Designing a minibinder against a GAF domain-containing protein

Let us begin with a leucine. It sits on a helix of our target, a GAF domain-containing protein from Actinomycetes, and both helices of our starting design, an 80-residue minibinder, lean against it.

Here is the target, which may be one domain of the full protein: MCSSDLAHAEAARCVRALLALGRTGEGAAMAGLGFLGQLLGDRADLDAFVRQTLGPVLDYDERRGTELVATLRAYFANGAQLARTKDVLHVHVNTVVQRLERVASLLGEDWQAPDRALEIQLALRLHRLGSAR

And here is the starting binder: PTEEERELAYYIKTKADYLEGLYEERAETRAKVAADPGDEEARRRLARIEHHIFLTRILKALAQEEARRLKIERMRRELQ

Computed backbone of the complex, before any changes:
């Protein structure tokens, strides 16, 4: 096994992520690919990061048939505003609050601290790209 | 533009605004570290600010790529 094979596998994952974003090989796409390739070149295991960051929420949704991941994605996409989140999800605001309280119980009460919130947002986007579903 | 495109545009704007605030904080904190290199609290704050900038830039870039994809798909659909 040589390093070029590992770099090729990482580049393929990066290209798959960019294709999921609708990009194909142009200057802007190459800049975006270079950025993601630099991240992957730090040997970060993106799957491990997603699992470490969101694992408990992903497991809960799978076990209970809930929509905590979808709720988090809508929440952050809408500026962490409950009123916008409930409208996008078509549920009562109390439902959003209850789901976010469940998230706090699974990820920790500090899940909205600046470092944690940014990491959760990144994990949500990487999870969406990696699932291909 | 679609609803998803509008949500992405809003998200990108919030990240750009957050970055501007972080750049201002970084400049202020760099000045404090320069004036007193032994100020460990300022050095830790600077490291934290740099980390937030890094993550926010990644988030913004990913959202911008998604927005471009959605726009291209919409324009392709409208040309059929």
């Amino acid at each position: 096994m040589c390093s070029s094979d590992l770099a090729h596998a990482e580049a393929a994952r990066c290209v798959r992520a960019l294709l999921a974003l609708g990009r194909t090989g142009e200057g802007a796409a190459m800049a975006g690919l270079g950025f993601l390739g630099q991240l992957l070149g730090d040997r970060a295991d993106l799957d491990a990061f997603v699992r470490q960051t969101l694992g408990p929420v992903l497991d809960y949704d799978e076990r209970r048939g809930t929509e905590l991941v979808a709720t988090l994605r809508a929440y952050f996409a809408n500026g962490a505003q409950l009123a916008r989140t409930k409208d996008v999800l078509h549920v009562h605001v109390n439902t959003v609050v209850q789901r976010l309280e469940r998230v706090a119980s699974l990820l920790g009460e500090d899940w909205q601290a600046p470092d944690r919130a940014l990491e959760i947002q990144l994990a949500l986007r990487l999870h969406r790209l990696g699932s291909a579903r | 533009p679609t609803e998803e495109e509008r949500e992405l545009a809003y998200y990108i704007k919030t990240k750009a605004d957050y970055l501007e605030g972080l750049y201002e904080e970084r400049a202020e904190t760099r000045a404090k570290v320069a004036a007193d290199p032994g100020d460990e609290e300022a050095r830790r704050r600077l490291a934290r600010i740099e980390h937030h900038i890094f993550l926010t830039r990644i988030l913004k870039a990913l959202a911008q790529e998604e927005a471009r994809r959605l726009k291209i798909e919409r324009m392709r659909r409208e040309l059929q």

Every structure and every effect on binding that you will meet is computed, not measured.

That leucine is the target's Leu118. Around it gather Tyr18 from the binder's first helix and His52, Leu55 and Leu59 from its second. His52 also hydrogen-bonds to target Asp115, while Leu59 reaches target Gln121 and Leu122. The binder's Tyr11 and Lys15 both hydrogen-bond to that Gln121, and Tyr11 rests against target Phe76. Farther out, binder Tyr10 lies on target Asn78 and Arg84, binder Leu62 lies on target Arg125, and binder Glu4 forms a salt bridge with target Arg128. Each trial makes one or more replacements in the binder, always starting from the running best and compared with it.

Trial 1. Upon Arg57Glu, in the second helix, the complex is predicted to form far more readily. Neither side chain keeps a steady contact with the target, so local contacts do not explain the gain. The binder shifts, bringing its Phe54 onto target Ala12 and breaking the hydrogen bond from its His52 to target Asp115. Reversing the charge may act at a distance, but that is an inference. We carry Glu57 forward.

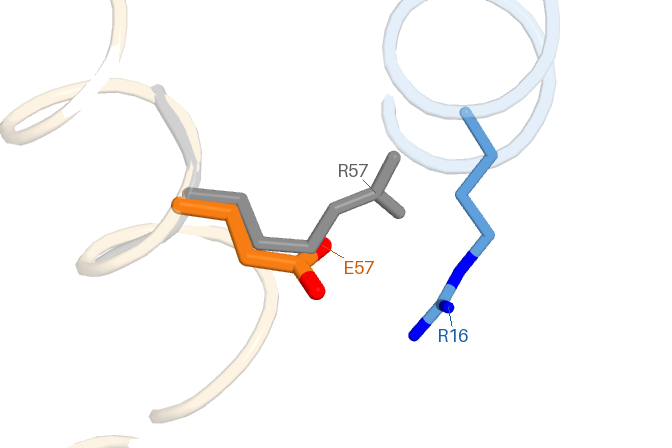
Arg57Glu near target Arg16, with the old side chain in gray, the new one in orange and the target in blue. Here and below, any dashes link polar atoms that lie close in one sampled model; the text counts only contacts that most of the models share.

Trial 2. For Tyr11Val, His51Thr and Arg68Phe together, the predicted outcome is a large loss of affinity. In the first helix, Tyr11 lies against target Phe76 and Arg125 and hydrogen-bonds to Gln121; valine, with neither ring nor hydroxyl, meets only target Ala77. In the second helix, position 51 moves from target His8 to Leu19, and position 68 loses a faint touch on target Ala29. As the binder shifts, its Leu59 also leaves target Leu118. The missing tyrosine is a plausible cause, though we cannot separate the three replacements.

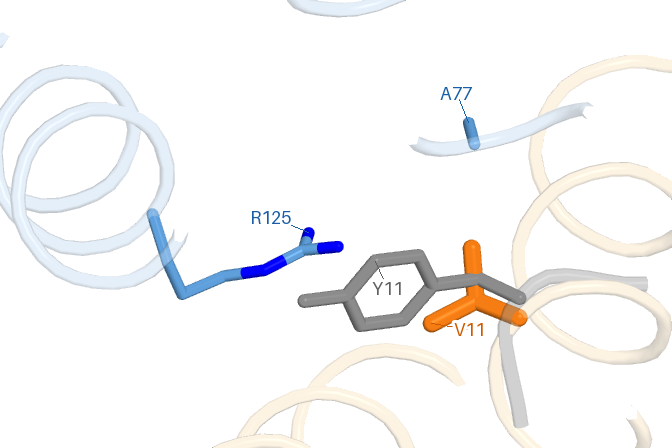
Tyr11Val, shown with target Ala77 and Arg125.

Trial 3. From what the model says, Lys15His likely diminishes binding a great deal. Lys15, in the first helix, donates a hydrogen bond to target Gln121, and with histidine there the binder cannot be placed reliably. Histidine is shorter, stiffer and mostly uncharged, so it may be unable to do the job of the lysine's long arm. We keep Lys15.

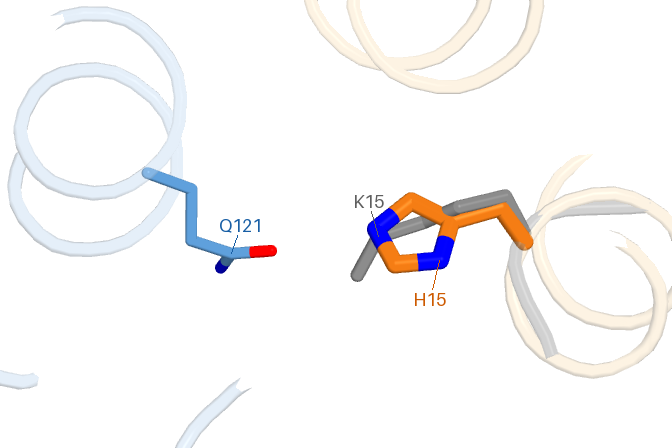
Lys15His laid onto the earlier pose, beside target Gln121.

Trial 4. With Leu62Phe, predicted binding weakens sharply. This second-helix leucine lies along target Arg125, whereas phenylalanine settles against target Ala11, Leu122 and Leu129. The binder moves, its His52 coming off target Asp115 and its Phe54 off target Ala12. Notice that the ring finds hydrophobic partners and still does worse, perhaps because making room for it disturbs the fit elsewhere. Leu62 stays.

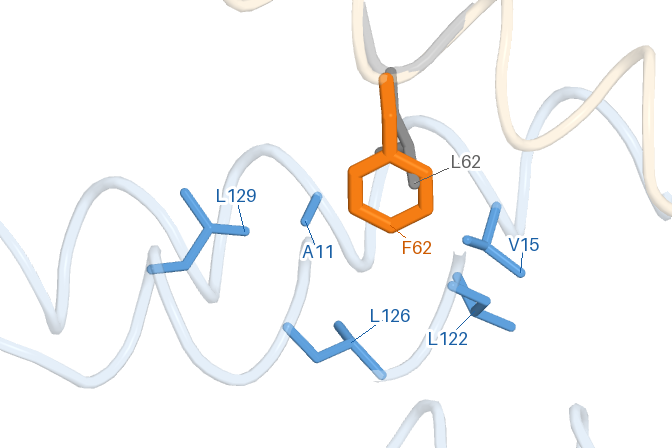
Leu62Phe among target Ala11, Val15, Leu122, Leu126 and Leu129.

Trial 5. If His52Leu were made, we would expect binding to improve. In the running best, this second-helix histidine rests on target Asp115 and Leu118 without its original hydrogen bond. Leucine keeps both neighbours and adds target Pro114, while a shift takes binder Phe54 away from target Ala12. A nonpolar side chain probably suits this proline and leucine surface better than a polar ring does. Leu52 joins Glu57 in the running best.

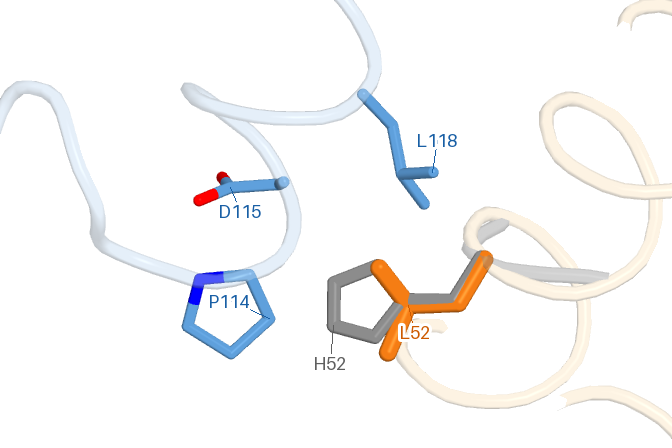
His52Leu with target Pro114, Asp115 and Leu118.

Trial 6. Upon Glu65Asp, the modelled complex forms about as readily as before. Glu65, farther along the second helix, lies against target Leu19 and forms a salt bridge with Arg23. Aspartate, one carbon shorter, gives up both and only grazes target Cys14, but the binder shifts and its Ile58 meets target Val15. Either the new packing compensates or the old contacts are worth little. The running best is unchanged.

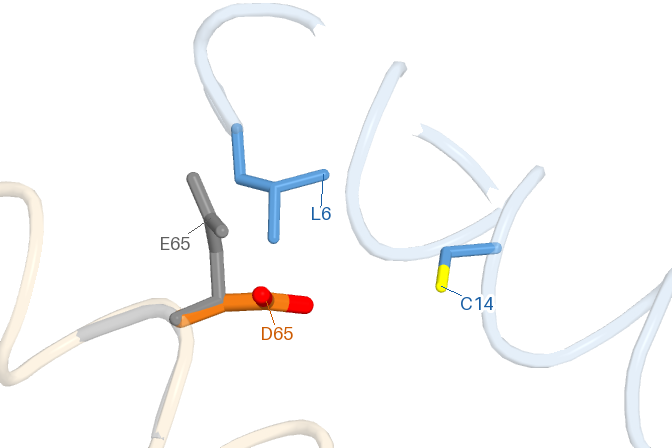
Glu65Asp, shown with target Leu6 and Cys14.

Trial 7. For Ala63Gly, the prediction is a loss of affinity. The alanine only brushes target Arg125, and glycine makes no lasting contact. So small a contact may not be the whole story: glycine also makes a backbone more flexible, and could loosen the second helix. We keep the alanine.

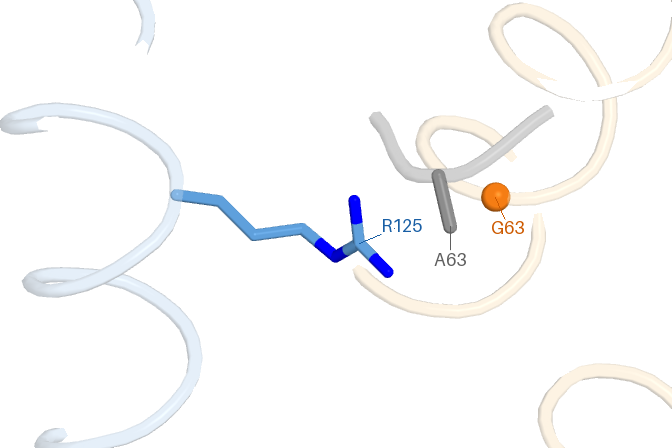
Ala63Gly beside target Arg125.

Trial 8. Going by the model, Leu55His, Glu65Ser and Arg68Trp together likely diminish binding severely. Beforehand, Leu55 sits on target Leu118, Glu65 engages target Leu19 and Arg23, and Arg68 holds its positive charge close to that same arginine. Afterwards, no dependable arrangement of the complex emerges. Putting a polar ring against Leu118 could be costly, but any of these second-helix replacements may contribute, and none is kept.

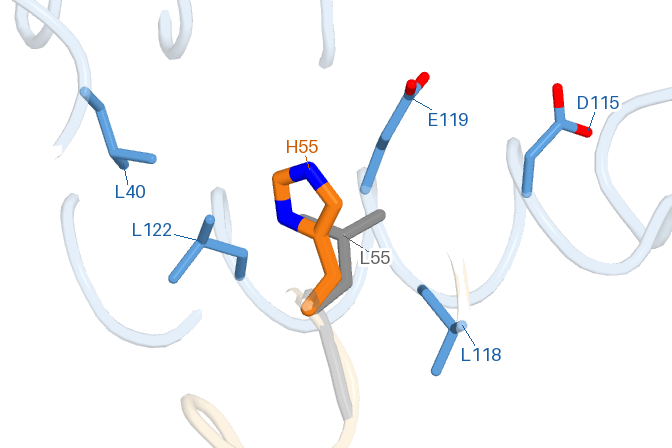
Leu55His laid onto the earlier pose, among target Leu40, Asp115, Leu118, Glu119 and Leu122.

Trial 9. With Leu55Trp alone, computed binding weakens greatly. The leucine's contact with target Leu118 gives way to a complex too uncertain to read. Tryptophan is hydrophobic too, but much larger, so we can infer that size and shape matter here. That would also fit the histidine variant we have just seen. Leu55 remains.

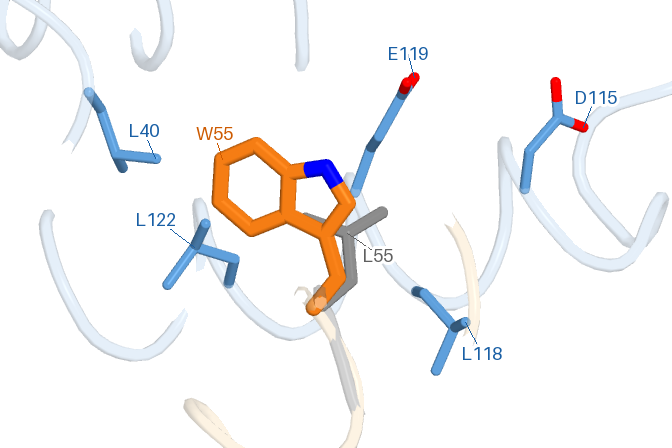
Leu55Trp laid onto the earlier pose, among target Leu40, Asp115, Leu118, Glu119 and Leu122.

Trial 10. If Lys15Ile, Phe54Leu and Leu62Ile were made, binding would be expected to suffer badly. In the running best, Lys15 hydrogen-bonds to target Gln121, Phe54 skims target Ala11 and Leu39, and Leu62 nestles against target Val15, Leu19 and Arg125. The variant has no trustworthy placement. Isoleucine cannot supply the lysine's hydrogen bond, and it branches closer to the backbone than leucine does, so we have several suspects. We take none of these forward.

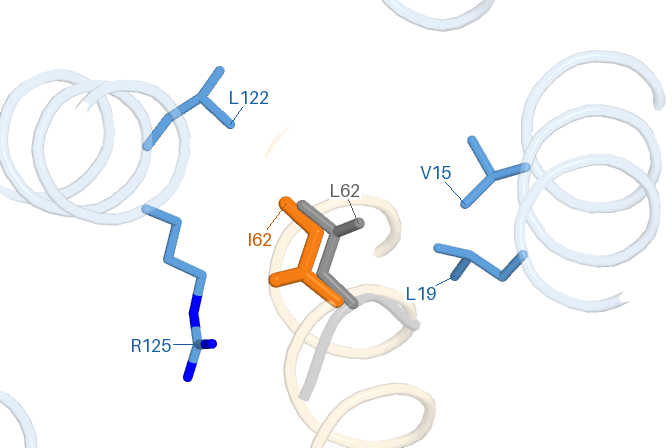
Leu62Ile laid onto the earlier pose, with target Val15, Leu19, Leu122 and Arg125.

Trial 11. Upon His51Gln, Glu65Val and Glu66Asp, all in the second helix, the complex is predicted to form less readily. Position 51 trades a light touch on target Glu119 for packing against target Gly32 and a hydrogen bond to its backbone. Val65 leaves target Leu19 and Arg23 and just reaches Glu10. Glu66 forms salt bridges with target Arg125 and Arg128, but the shorter aspartate holds only Arg125. The binder also shifts, lifting its Leu52 off target Leu118. Together the losses seem to outweigh the new bond, and the running best stands.

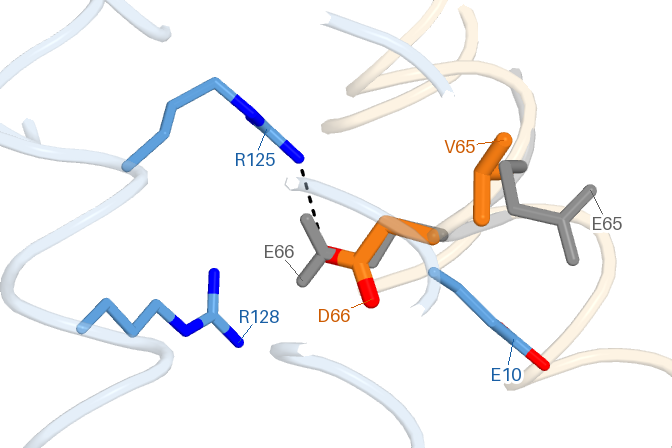
Glu65Val and Glu66Asp with target Glu10, Arg125 and Arg128.

Trial 12. For Arg26Gly, the predicted outcome is essentially no change in affinity. This first-helix position has no steady partner on the target before or after, which may be why it tolerates glycine better than position 63 does. The replacement is not kept.

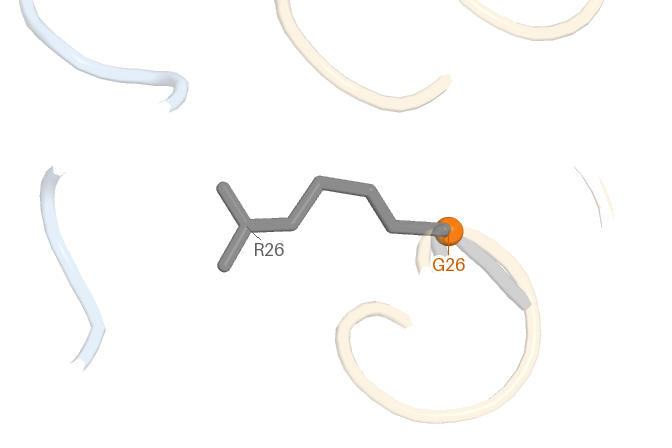
Arg26Gly, with no target residue near enough to draw.

Trial 13. From what the model says, Ala63Gln likely diminishes binding by a wide margin. Alanine sits just within reach of target Arg125, and with glutamine the binder finds no convincing position. Put this beside the glycine result, and a reasonable reading is that position 63 needs a residue both small and favorable to a helix. Alanine is both, and it stays.

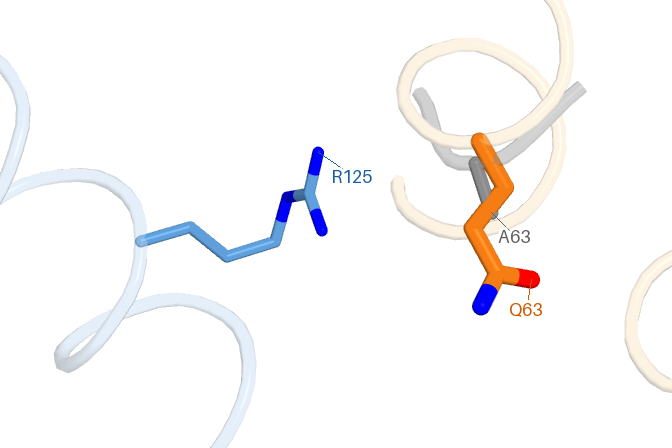
Ala63Gln beside target Arg125.

Trial 14. With Leu55Arg, Glu57Asp and Leu59Asp, modelled binding weakens drastically. Leu55 and Leu59 normally cover target Leu118, with Leu59 also against Gln121 and Leu122. Now the binder docks differently: Arg55 forms a salt bridge with target Glu101, Asp59 has no stable partner, and position 57 grazes target Leu82 instead of His8. Burying charges on a hydrophobic patch is expensive, which probably explains the move, although no replacement is isolated here. All three are dropped.

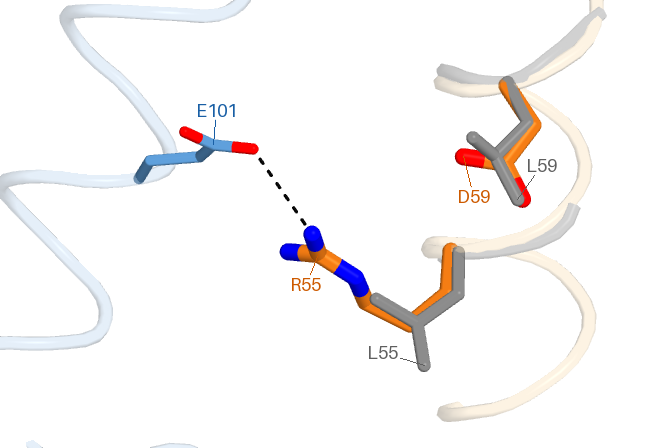
Leu55Arg and Leu59Asp, shown with target Glu101.

Trial 15. If Phe54Leu were made by itself, predicted binding would be more or less untouched. The ring's glancing contacts with target Ala11 and Leu39 disappear, leucine finds no steady substitute, and a shift brings binder Ile58 onto target Val15. This suggests that the loss in trial 10 involves Lys15Ile, Leu62Ile or both. The running best keeps Phe54.

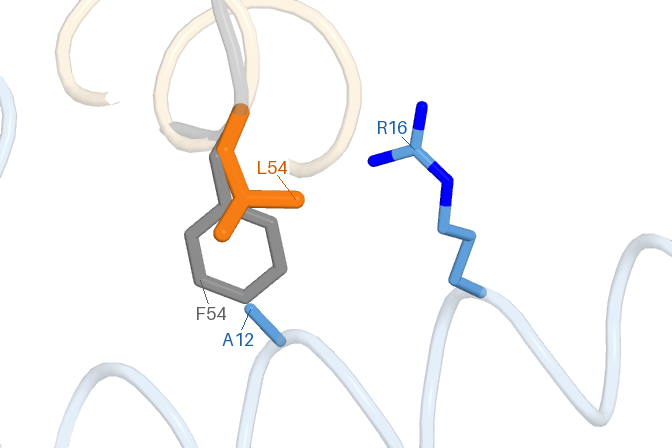
Phe54Leu with target Ala12 and Arg16.

Trial 16. Upon Phe54Ala, Glu65Ala and Arg68Gln, the computed complex forms about as readily. Position 54 moves from the fringe of target Ala11 and Leu39 onto Leu33. Ala65 loses target Leu19 and the salt bridge to Arg23, while Gln68, making no steady contact, removes a like charge near that arginine. As the binder shifts, its Tyr11, Leu55 and Ile58 pick up target Arg125, Glu119 and Val15, respectively. Gains and losses may cancel, and we stay with the running best.

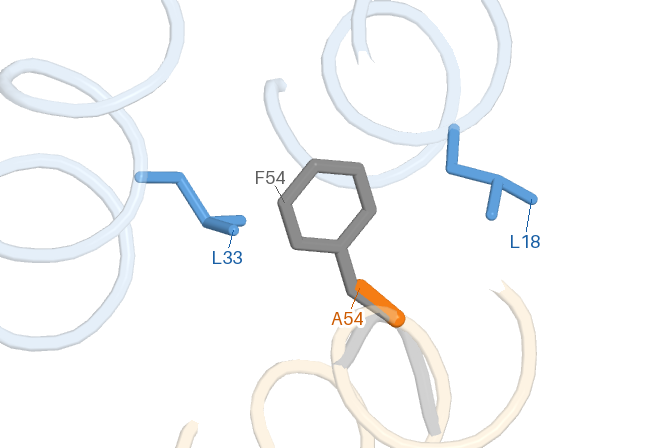
Phe54Ala with target Leu18 and Leu33.

Trial 17. For Leu8Ala, Tyr18Leu and His51Tyr, the predicted outcome is a gain of affinity. In the first helix, position 8 gives up a marginal contact with target Arg125, and position 18 still brushes target Leu118 but no longer Pro114. In the second, where histidine hardly reaches target Glu119, tyrosine lies against Asp115 and Glu119 and hydrogen-bonds to the latter as the binder shifts. Its longer reach and its hydroxyl make it an appealing explanation, but the credit belongs to the three replacements together. All are carried forward.

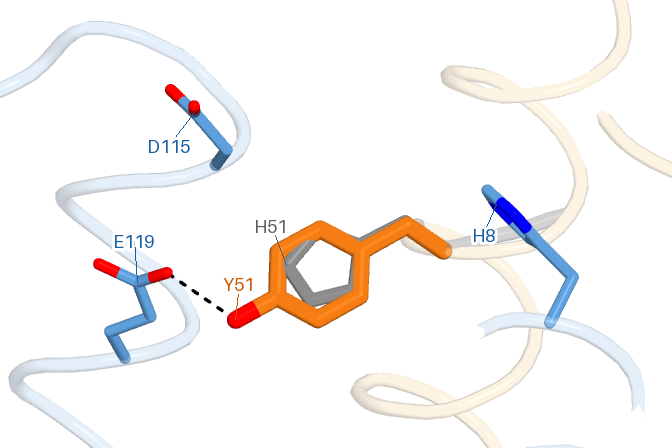
His51Tyr with target His8, Asp115 and Glu119.

That gives us the overall best, which carries Leu8Ala, Tyr18Leu, His51Tyr, His52Leu and Arg57Glu. Its interface is modelled with confidence, and it is predicted to bind far better than the starting design.

Here is its sequence: PTEEEREAAYYIKTKADLLEGLYEERAETRAKVAADPGDEEARRRLARIEYLIFLTEILKALAQEEARRLKIERMRRELQ

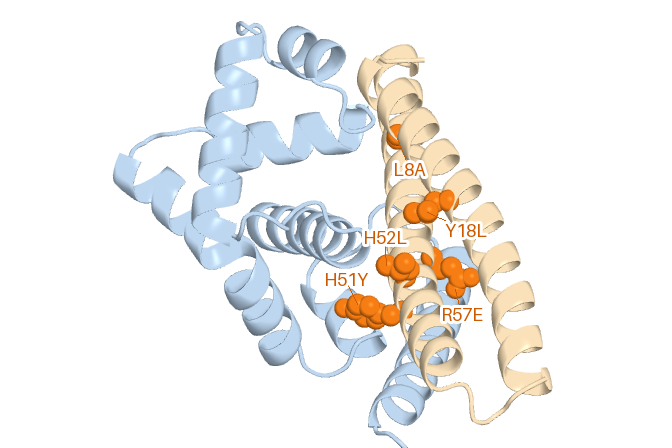
The whole final complex, with the target in pale blue, the binder in pale orange and the side chains that differ from the start as orange spheres.

So what does this target want from a binder? At the centre, the predictions favor leucines at binder positions 52, 55 and 59, covering target Leu118 and its neighbours. Beside them, they favor Tyr11 and Lys15 for hydrogen bonds to target Gln121, Leu62 and a small Ala63 near target Arg125, and a glutamate at 66, long enough to pair with target Arg125 and Arg128. The best design also offers Tyr51 to target Asp115 and Glu119, and glutamate is strongly preferred to arginine at 57, for reasons the contacts leave open. Binder positions 26, 54, 65 and 68 appear more forgiving.

The predictions argue against extra bulk at 55, 62 or 63, glycine at 63 and histidine at 15. On the less direct evidence of combined replacements, they also discourage removing the tyrosine at 11, shortening the acid at 66, or putting charge where the binder's leucines meet target Leu118.